Interviewer: Which surface of the target does this binder cover?

Designer: It covers the last helix and the tail of small ribosomal subunit protein bS20 from Acidobacteriota, plus part of a neighbouring helix. Every structure and every verdict on binding here comes from computation rather than experiment.

Interviewer: The target sequence is: MANHKSAAKKAKQDIARRARNRAGKSRLRTELKKIRKLIQEGSSEAVTKLPAMYSLIDRSAKKGFIHQNAADRLKARLASHMPAAQ

The starting design, a 91-residue minibinder, is: SEEELLRAARRAVRRIIEAARIEDHDEAARRIRELVEEFKRRYPVFKVIPGVNVRGGVLEVIIAFMRRGLKYGAVEILKRGGNIEIIRATQ

This is the structural model for those sequences.
């Protein structure tokens, strides 16, 4: 009896967790698209927004929306496309 | 000086590329991480964004040397077995 109720509660928790992860990934993808466009356009706004983008990526990894290795790769690739120092 | 910082970042990129040639991928990764930590200690004005991963016979290196949102150096290497592909390198 109690095992069936516990299984149902776990199933609901799993559904909610997956929904949160999907939403978190979707937000990350949206913000990445925005800053990548700024970089492509050569906009100085990309430089201004980079710290906030790093923070979002780091939080996304901390919350488990993406793996830490993926977060490291994303940050490094964003940095590698920033304007060169002269 | 800016010229010194640019030269330091370029030197770090060259050393990372050389370290990637180490045949054992775990040893190569350890050496590259050591070079990054050495660089960070010597040049604390930089934000160094390291990404070194060894998985399934592949060594992946993606590193950028950043200051004030600008790129002073970057290197991206993919090594499969003994085959090294340098996708990006500032020199």
């Amino acid at each position: 009896m109690a095992n069936h109720k516990s299984a149902a509660k776990k199933a609901k928790q799993d559904i909610a967790r997956r929904a949160r992860n999907r939403a978190g990934k979707s937000r990350l993808r949206t913000e990445l698209k925005k800053i990548r466009k700024l970089i492509q356009e050569g906009s100085s706004e990309a430089v201004t927004k980079l710290p906030a983008m790093y923070s979002l990526i780091d939080r996304s990894a901390k919350k488990g929306f993406i793996h830490q290795n993926a977060a490291d790769r994303l940050k490094a690739r964003l940095a590698s496309h920033m304007p060169a120092a002269q | 000086s800016e010229e010194e910082l640019l030269r330091a970042a370029r030197r770090a990129v060259r050393r990372i590329i050389e370290a990637a040639r180490i045949e054992d991928h775990d040893e190569a990764a350890r050496r590259i991480r050591e070079l990054v930590e050495e660089f960070k200690r010597r040049y604390p004005v930089f934000k160094v964004i390291p990404g070194v991963n060894v998985r399934g016979g592949v060594l992946e290196v993606i590193i950028a040397f950043m200051r004030r949102g600008l790129k002073y150096g970057a290197v991206e290497i993919l090594k499969r077995g003994g085959n090294i592909e340098i996708i990006r390198a500032t020199q």

How do they meet?

Designer: The binder lays a sheet against the helix. Its I62, A64 and M66 cover target A76, R77, A79 and M82, while its E60 and E76 form salt bridges with target R73 and R77. Its third strand pairs with the target's tail. Each step edits the best design so far, which we call the template.

Interviewer: The first step is K71P, in that third strand. What does the lysine do, and what follows?

Designer: K71 packs against target S80 and A84, hydrogen-bonds to the S80 backbone, and pairs its own backbone with target P83 and A85. With proline, predicted binding is far weaker, and no reliable pose emerges. Proline lacks both the long side chain and the backbone NH, and presumably nothing in this template makes up for them.

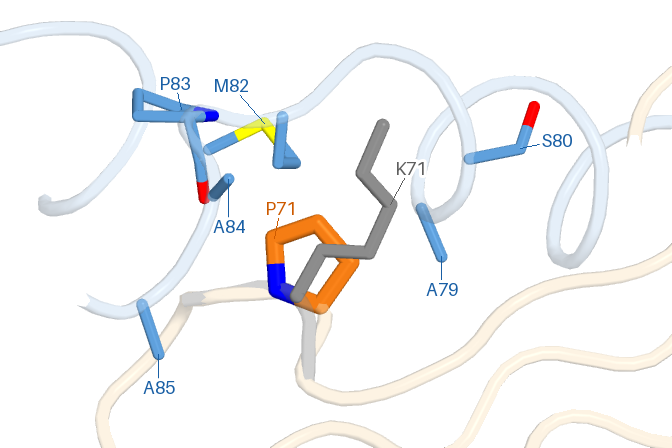
K71P is laid onto the template's pose near target S80, P83 and A85, with the old side chain gray, the new one orange and target residues blue. These views use one predicted model apiece and draw its polar contacts as dashes; the text goes by what most predictions agree on, which may be fewer bonds.

Interviewer: What about K71T, replacing the same lysine along the target's tail?

Designer: Predicted affinity decreases, and the binder's placement is uncertain. Threonine suits strands and keeps the NH, so the lysine side chain itself seems to contribute.

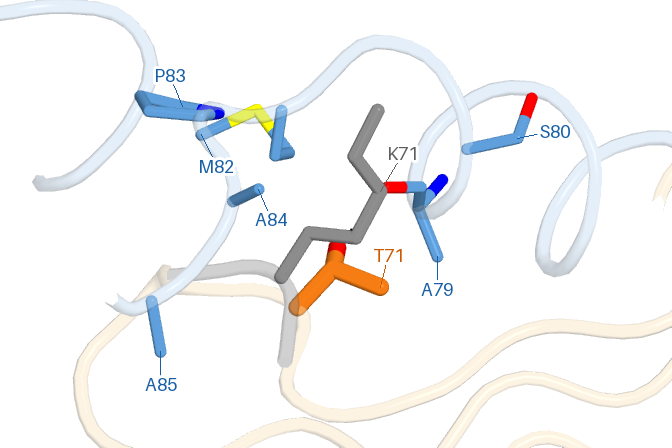
K71T is shown with target S80, P83 and A84.

Interviewer: And K71W, a much larger side chain there?

Designer: That brings a large predicted loss, with no dependable pose. Bulk alone apparently cannot replace the lysine's reach to the backbone of target S80.

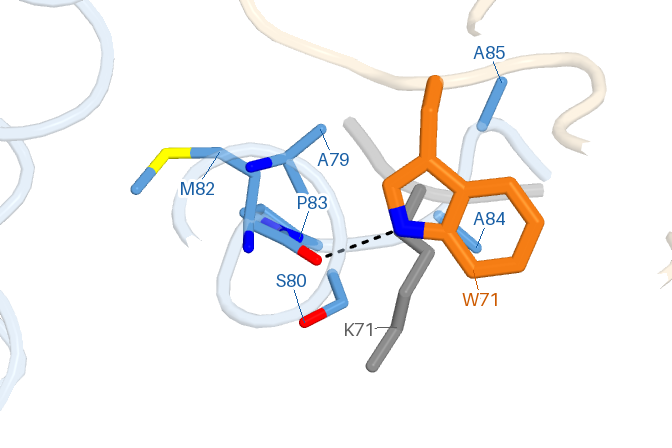
K71W is shown with target S80, M82 and A84.

Interviewer: Further along that strand, A74 rests on target S80. What does A74S do?

Designer: Computed binding is about the same, and the template keeps alanine. Serine still rests on target S80, although binder K71 loses its packing against target A84. The added hydroxyl seems tolerated without offering anything useful.

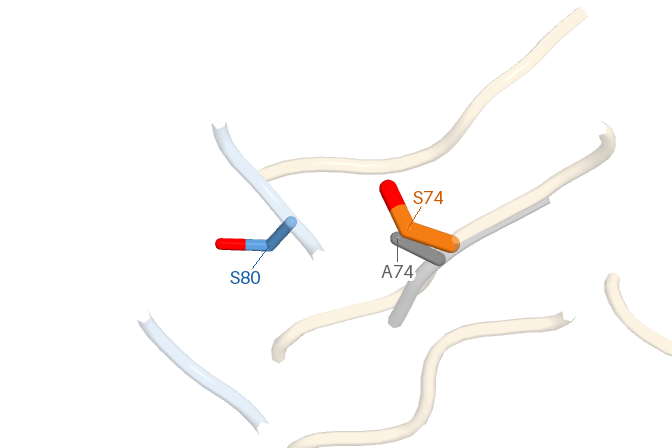
A74S is shown beside target S80.

Interviewer: R68Q edits a loop residue that only grazes target V47. Does its charge matter?

Designer: Predicted affinity is essentially unchanged, and the edit is not kept. Glutamine grazes target V47 too, so this position probably lies too far out for the charge to count.

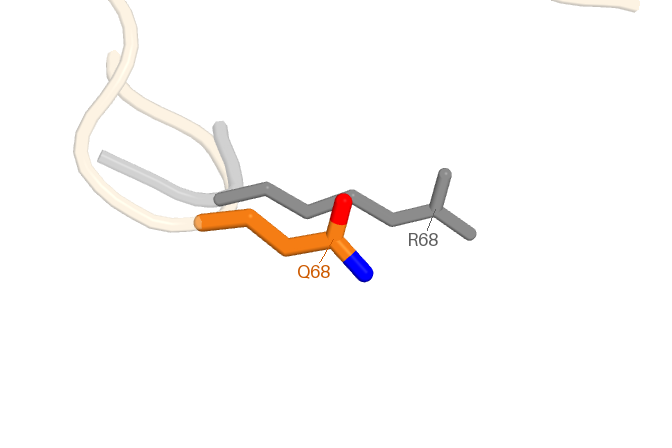
R68Q is shown with no target residue close enough to draw.

Interviewer: Next door, G69 is in faint contact with target V47 and M82. How does G69A fare?

Designer: Computed binding goes down sharply, leaving no trustworthy pose. Those faint contacts do not explain it. The loop may need a backbone conformation that glycine adopts easily, or it may have no room for a methyl group.

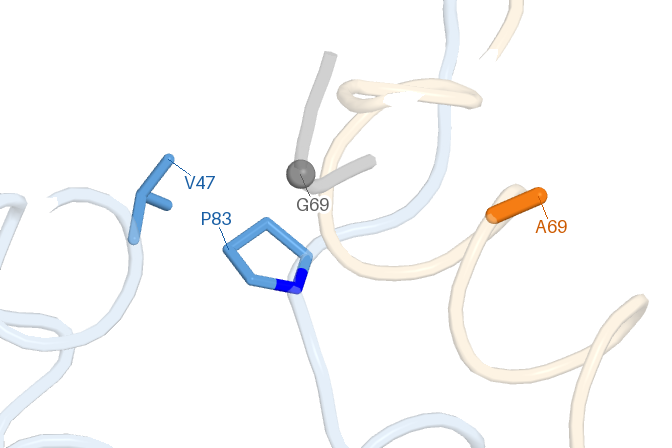
G69A is laid onto the template's pose near target V47 and P83.

Interviewer: What happens with I49M, I62L and E76L together?

Designer: I49, in the first strand, touches target Y54, K75 and A76. I62, in the second, lies on target A76 and R77, and E76 pairs with that arginine. Predicted binding is weaker, and the new contacts are uncertain. Removing the salt bridge is a plausible cause, but no edit is isolated.

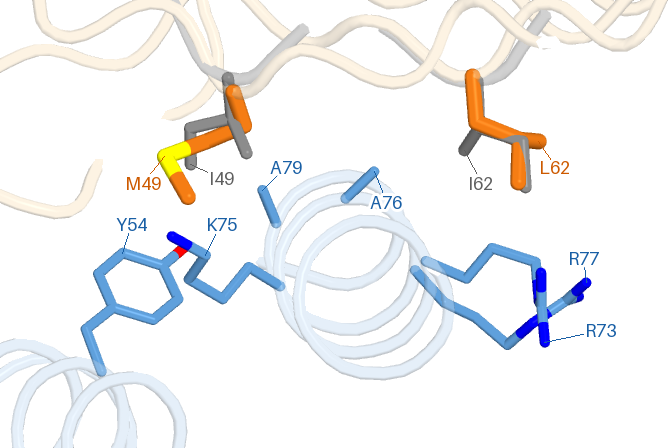
I49M and I62L are shown with target Y54, A76 and R77.

Interviewer: Then comes L70K with K71V and I86V.

Designer: L70 packs against target P83 and A85, K71 holds the same tail, and I86, in the fourth strand, has no steady target contact. The predicted loss is large, with no settled pose. Changing two neighbours that grip the tail may loosen it, though I86V could also affect the binder's fold.

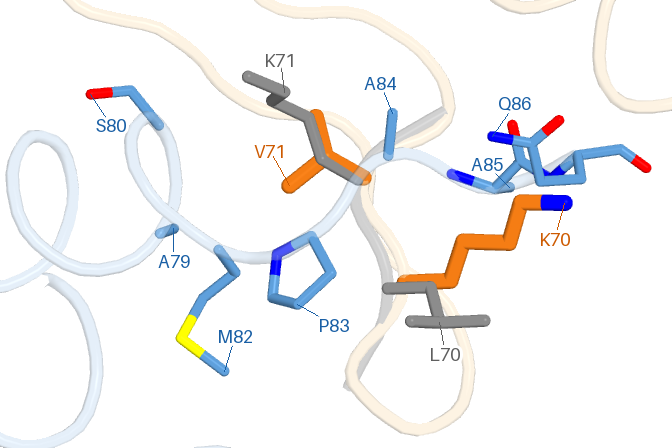
K71V and L70K are laid onto the template's pose near target P83, A84 and A85.

Interviewer: How about K71H, Y72D and R88F?

Designer: Beside K71 on the tail, Y72 touches target A85, while R88, in the fourth strand, hydrogen-bonds to target S80 and H81. Predicted affinity decreases greatly, and the pose is unresolved. Phenylalanine cannot make the arginine's hydrogen bonds, which may compound the changes along the tail.

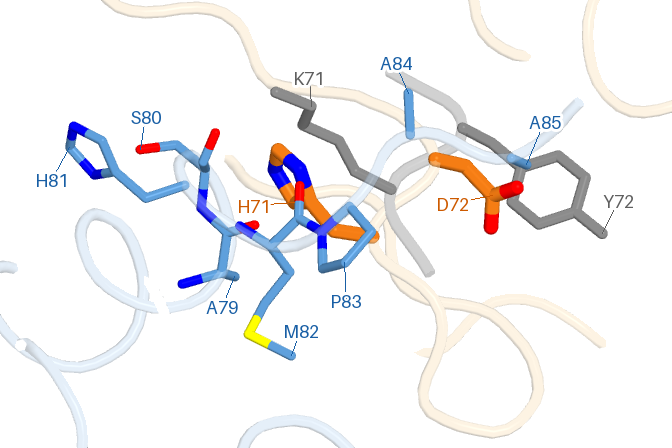
K71H and Y72D are laid onto the template's pose near target S80, H81 and A85.

Interviewer: E60D, R68K and Y72A alter the salt bridge to target R73, the loop near target V47 and the ring on target A85. What is the result?

Designer: Computed binding goes down, without a clear pose. Both charges are preserved, but aspartate may reach its partner less well, and alanine offers the tail less surface than tyrosine.

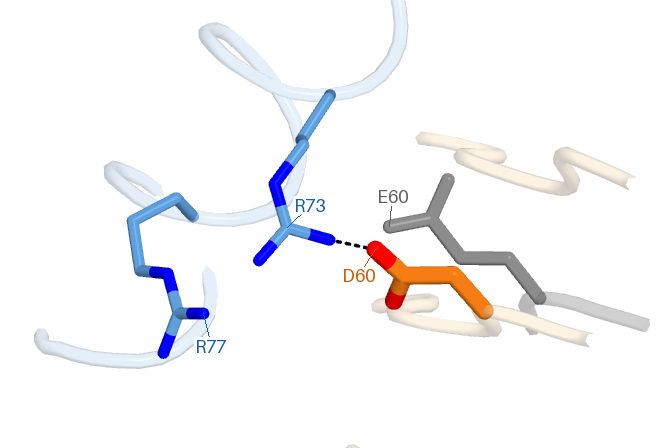
E60D is shown with target R73 and R77.

Interviewer: And N53D, M66A and A74G?

Designer: N53, in the first strand, brushes target N69. M66, in the second, covers target A79 and M82, and A74 sits on target S80. Together the edits give a predicted loss and an uncertain placement. Trimming two side chains probably removes useful nonpolar packing, and glycine may also weaken the strand.

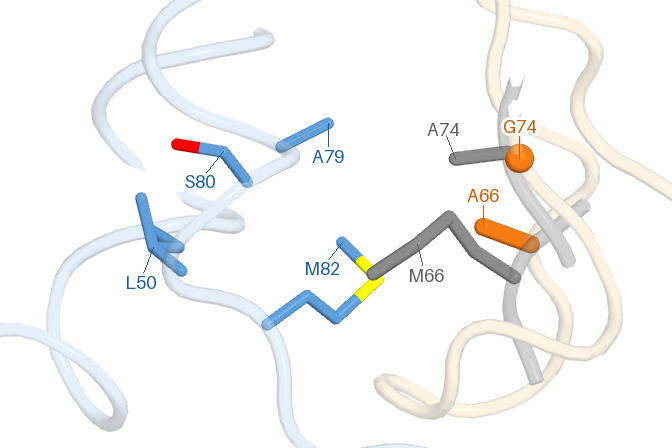
M66A and A74G are shown with target A79, S80 and M82.

Interviewer: E60D returns, now with L70Q and R88K. The old residues meet target R73, target P83 and A85, and target S80 and H81, respectively.

Designer: Predicted binding is weaker, and the new contacts cannot be read reliably. Two edits look conservative, yet aspartate is shorter than glutamate and lysine has fewer hydrogen-bond donors than arginine. Either could matter, as could a polar glutamine facing the nonpolar tail.

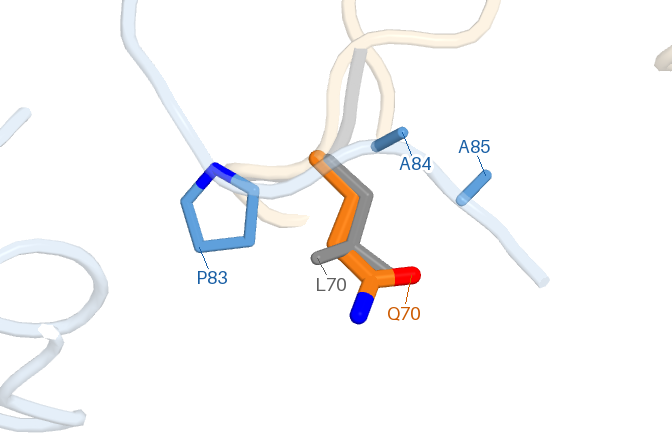
L70Q is shown with target P83, A84 and A85.

Interviewer: What do K47W, R68T and K71Y do?

Designer: K47, in the first strand, leans on target Y54, R68 skims target V47, and K71 bonds to target S80 and the tail. Predicted affinity decreases, with no convincing pose. That fits the earlier single edits of K71, although the other two edits may contribute.

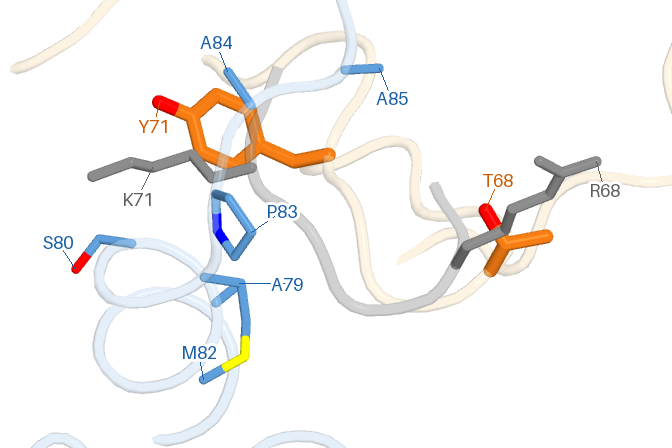
K71Y and R68T are shown with target S80, M82 and P83.

Interviewer: Now take I49F, Y72H and E76K.

Designer: I49 sits against target Y54, K75 and A76, Y72 against target A85, and E76 bridges to target R77. Computed binding goes down, and the arrangement is uncertain. Lysine puts a positive charge opposite that arginine, so repulsion is a reasonable suspect. The phenylalanine cannot be judged separately.

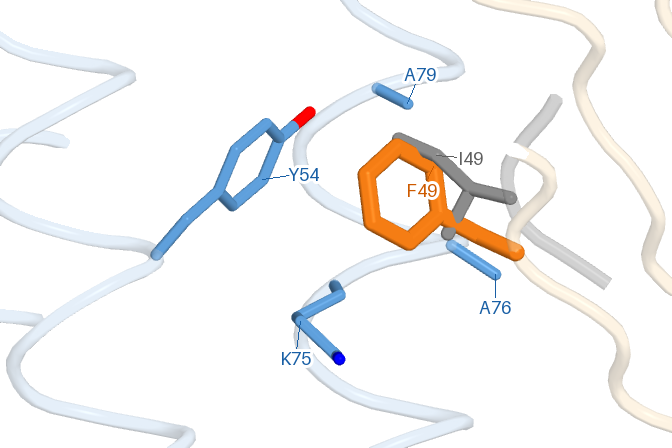
I49F is shown with target Y54, K75 and A76.

Interviewer: K71E reverses the charge of the lysine that bonds to target S80. What happens?

Designer: Predicted binding is much weaker, with no reliable pose. A carboxylate cannot donate a hydrogen bond to a backbone carbonyl, and the exposed carbonyls at the end of the target helix probably disfavor a negative charge.

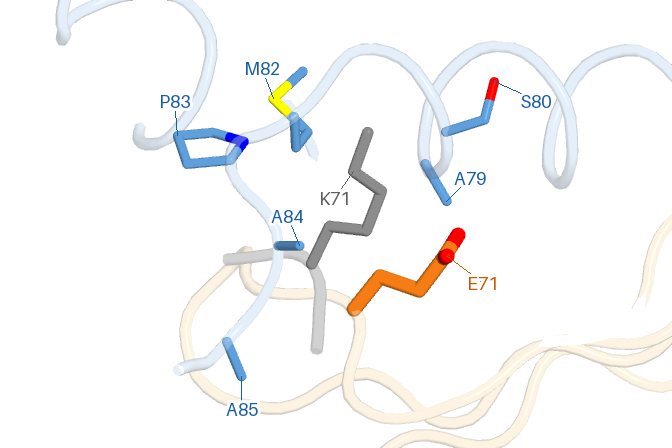
K71E is shown with target A79, S80 and M82.

Interviewer: And A74P, at the alanine resting on target S80?

Designer: There is a large predicted loss, and the binder has no well-defined placement. Proline within a strand removes a backbone NH and restricts its shape, which likely distorts the sheet here. The starting design is still the template.

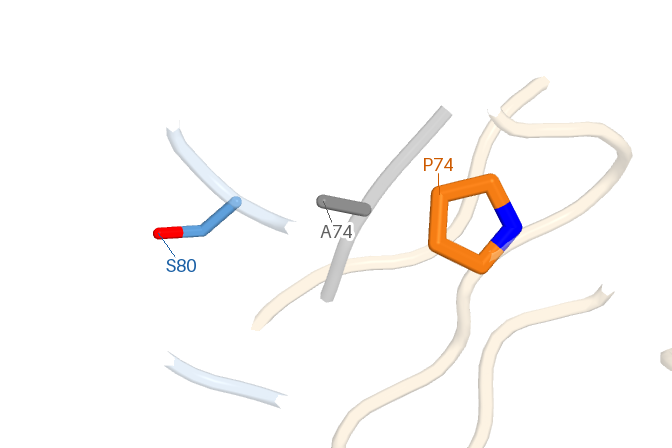
A74P is shown beside target S80.

Interviewer: What about I49Y alone, where isoleucine meets target Y54, K75 and A76?

Designer: Predicted affinity increases, and this becomes the template. Tyrosine keeps those partners and also reaches target A79, so its ring probably fills the space between the two target helices better. Elsewhere, binder L6 leaves target A85, and binder E60 stops packing against target R73 while keeping the salt bridge.

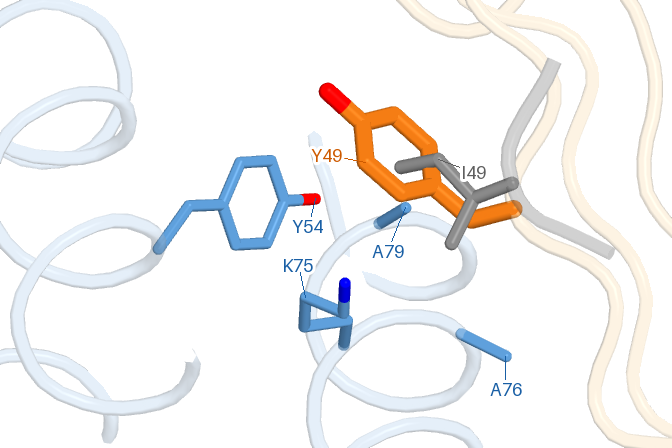
I49Y is shown with target Y54, K75, A76 and A79.

Interviewer: With Y49 carried forward, what do G51Y, K71P and A74R do?

Designer: G51, in the first strand, hardly reaches target D72 and A76. K71 bonds to target S80 and the tail, and A74 rests on that serine. Predicted binding is far stronger, and all three edits enter the template.

Y51 packs against target D72 and R73. P71 nestles against target M82, P83 and A84, keeping the backbone bond to A85. R74 hydrogen-bonds to the backbone of target S80 and M82 and packs against S80 and A84. Binder R88 also picks up a hydrogen bond and packing with target H81, while Y49 loses contact with target A76.

Interviewer: How does that square with K71P alone?

Designer: Arginine may take over the lysine's job at the end of the target helix, freeing position 71 to pack against the tail, while Y51 adds surface. That is an inference: the edits arrive together, on a template that now has Y49, so none gets individual credit.

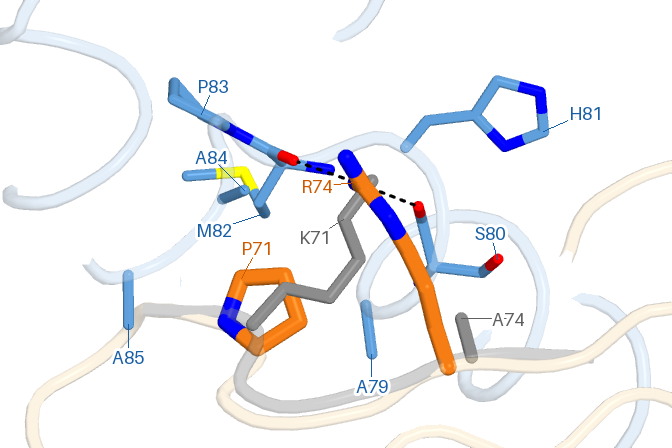
K71P and A74R are shown with target S80, M82, P83, A84 and A85.

Interviewer: Which design is best overall?

Designer: The one carrying I49Y, G51Y, K71P and A74R, with a large predicted gain over the start and a confidently modelled interface. Its sequence is: SEEELLRAARRAVRRIIEAARIEDHDEAARRIRELVEEFKRRYPVFKVYPYVNVRGGVLEVIIAFMRRGLPYGRVEILKRGGNIEIIRATQ

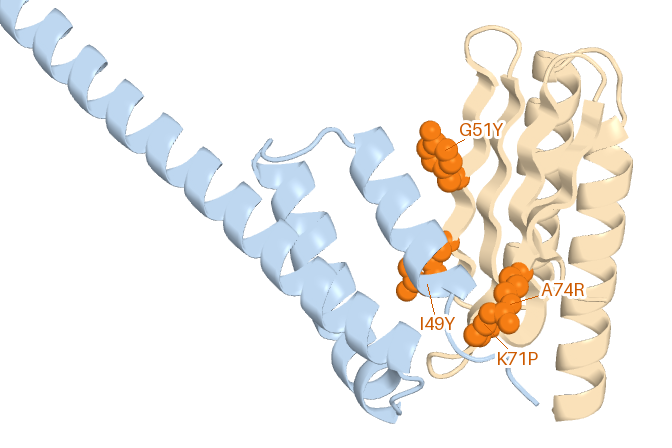
The whole final complex is shown with the target pale blue, the binder pale orange and the side chains that differ from the start as orange spheres.

Interviewer: So what does this target want from a binder?

Designer: The predictions favor a sheet with a nonpolar centre, here I62, A64 and M66, over the target's stretch from A76 to M82. They favor tyrosine at binder position 49, against target Y54, K75 and A79, the only edit to give a predicted gain alone. The best design adds Y51 over target D72 and R73, and keeps glutamates at 60 and 76 opposite target R73 and R77.

At the end of the helix, they favor a long, positive hydrogen-bond donor reaching the backbone of target S80, supplied by binder K71 or R74, with R88 engaging target H81. Binder positions 70 to 72 hold the tail through packing and backbone pairing, with leucine at 70 and tyrosine at 72.

They argue against alanine in place of binder G69, proline at 74, and removing K71 without another donor nearby. Less directly, since those edits come in groups, they discourage trimming M66 or Y72 and shortening, removing or reversing the acids that face the target's arginines.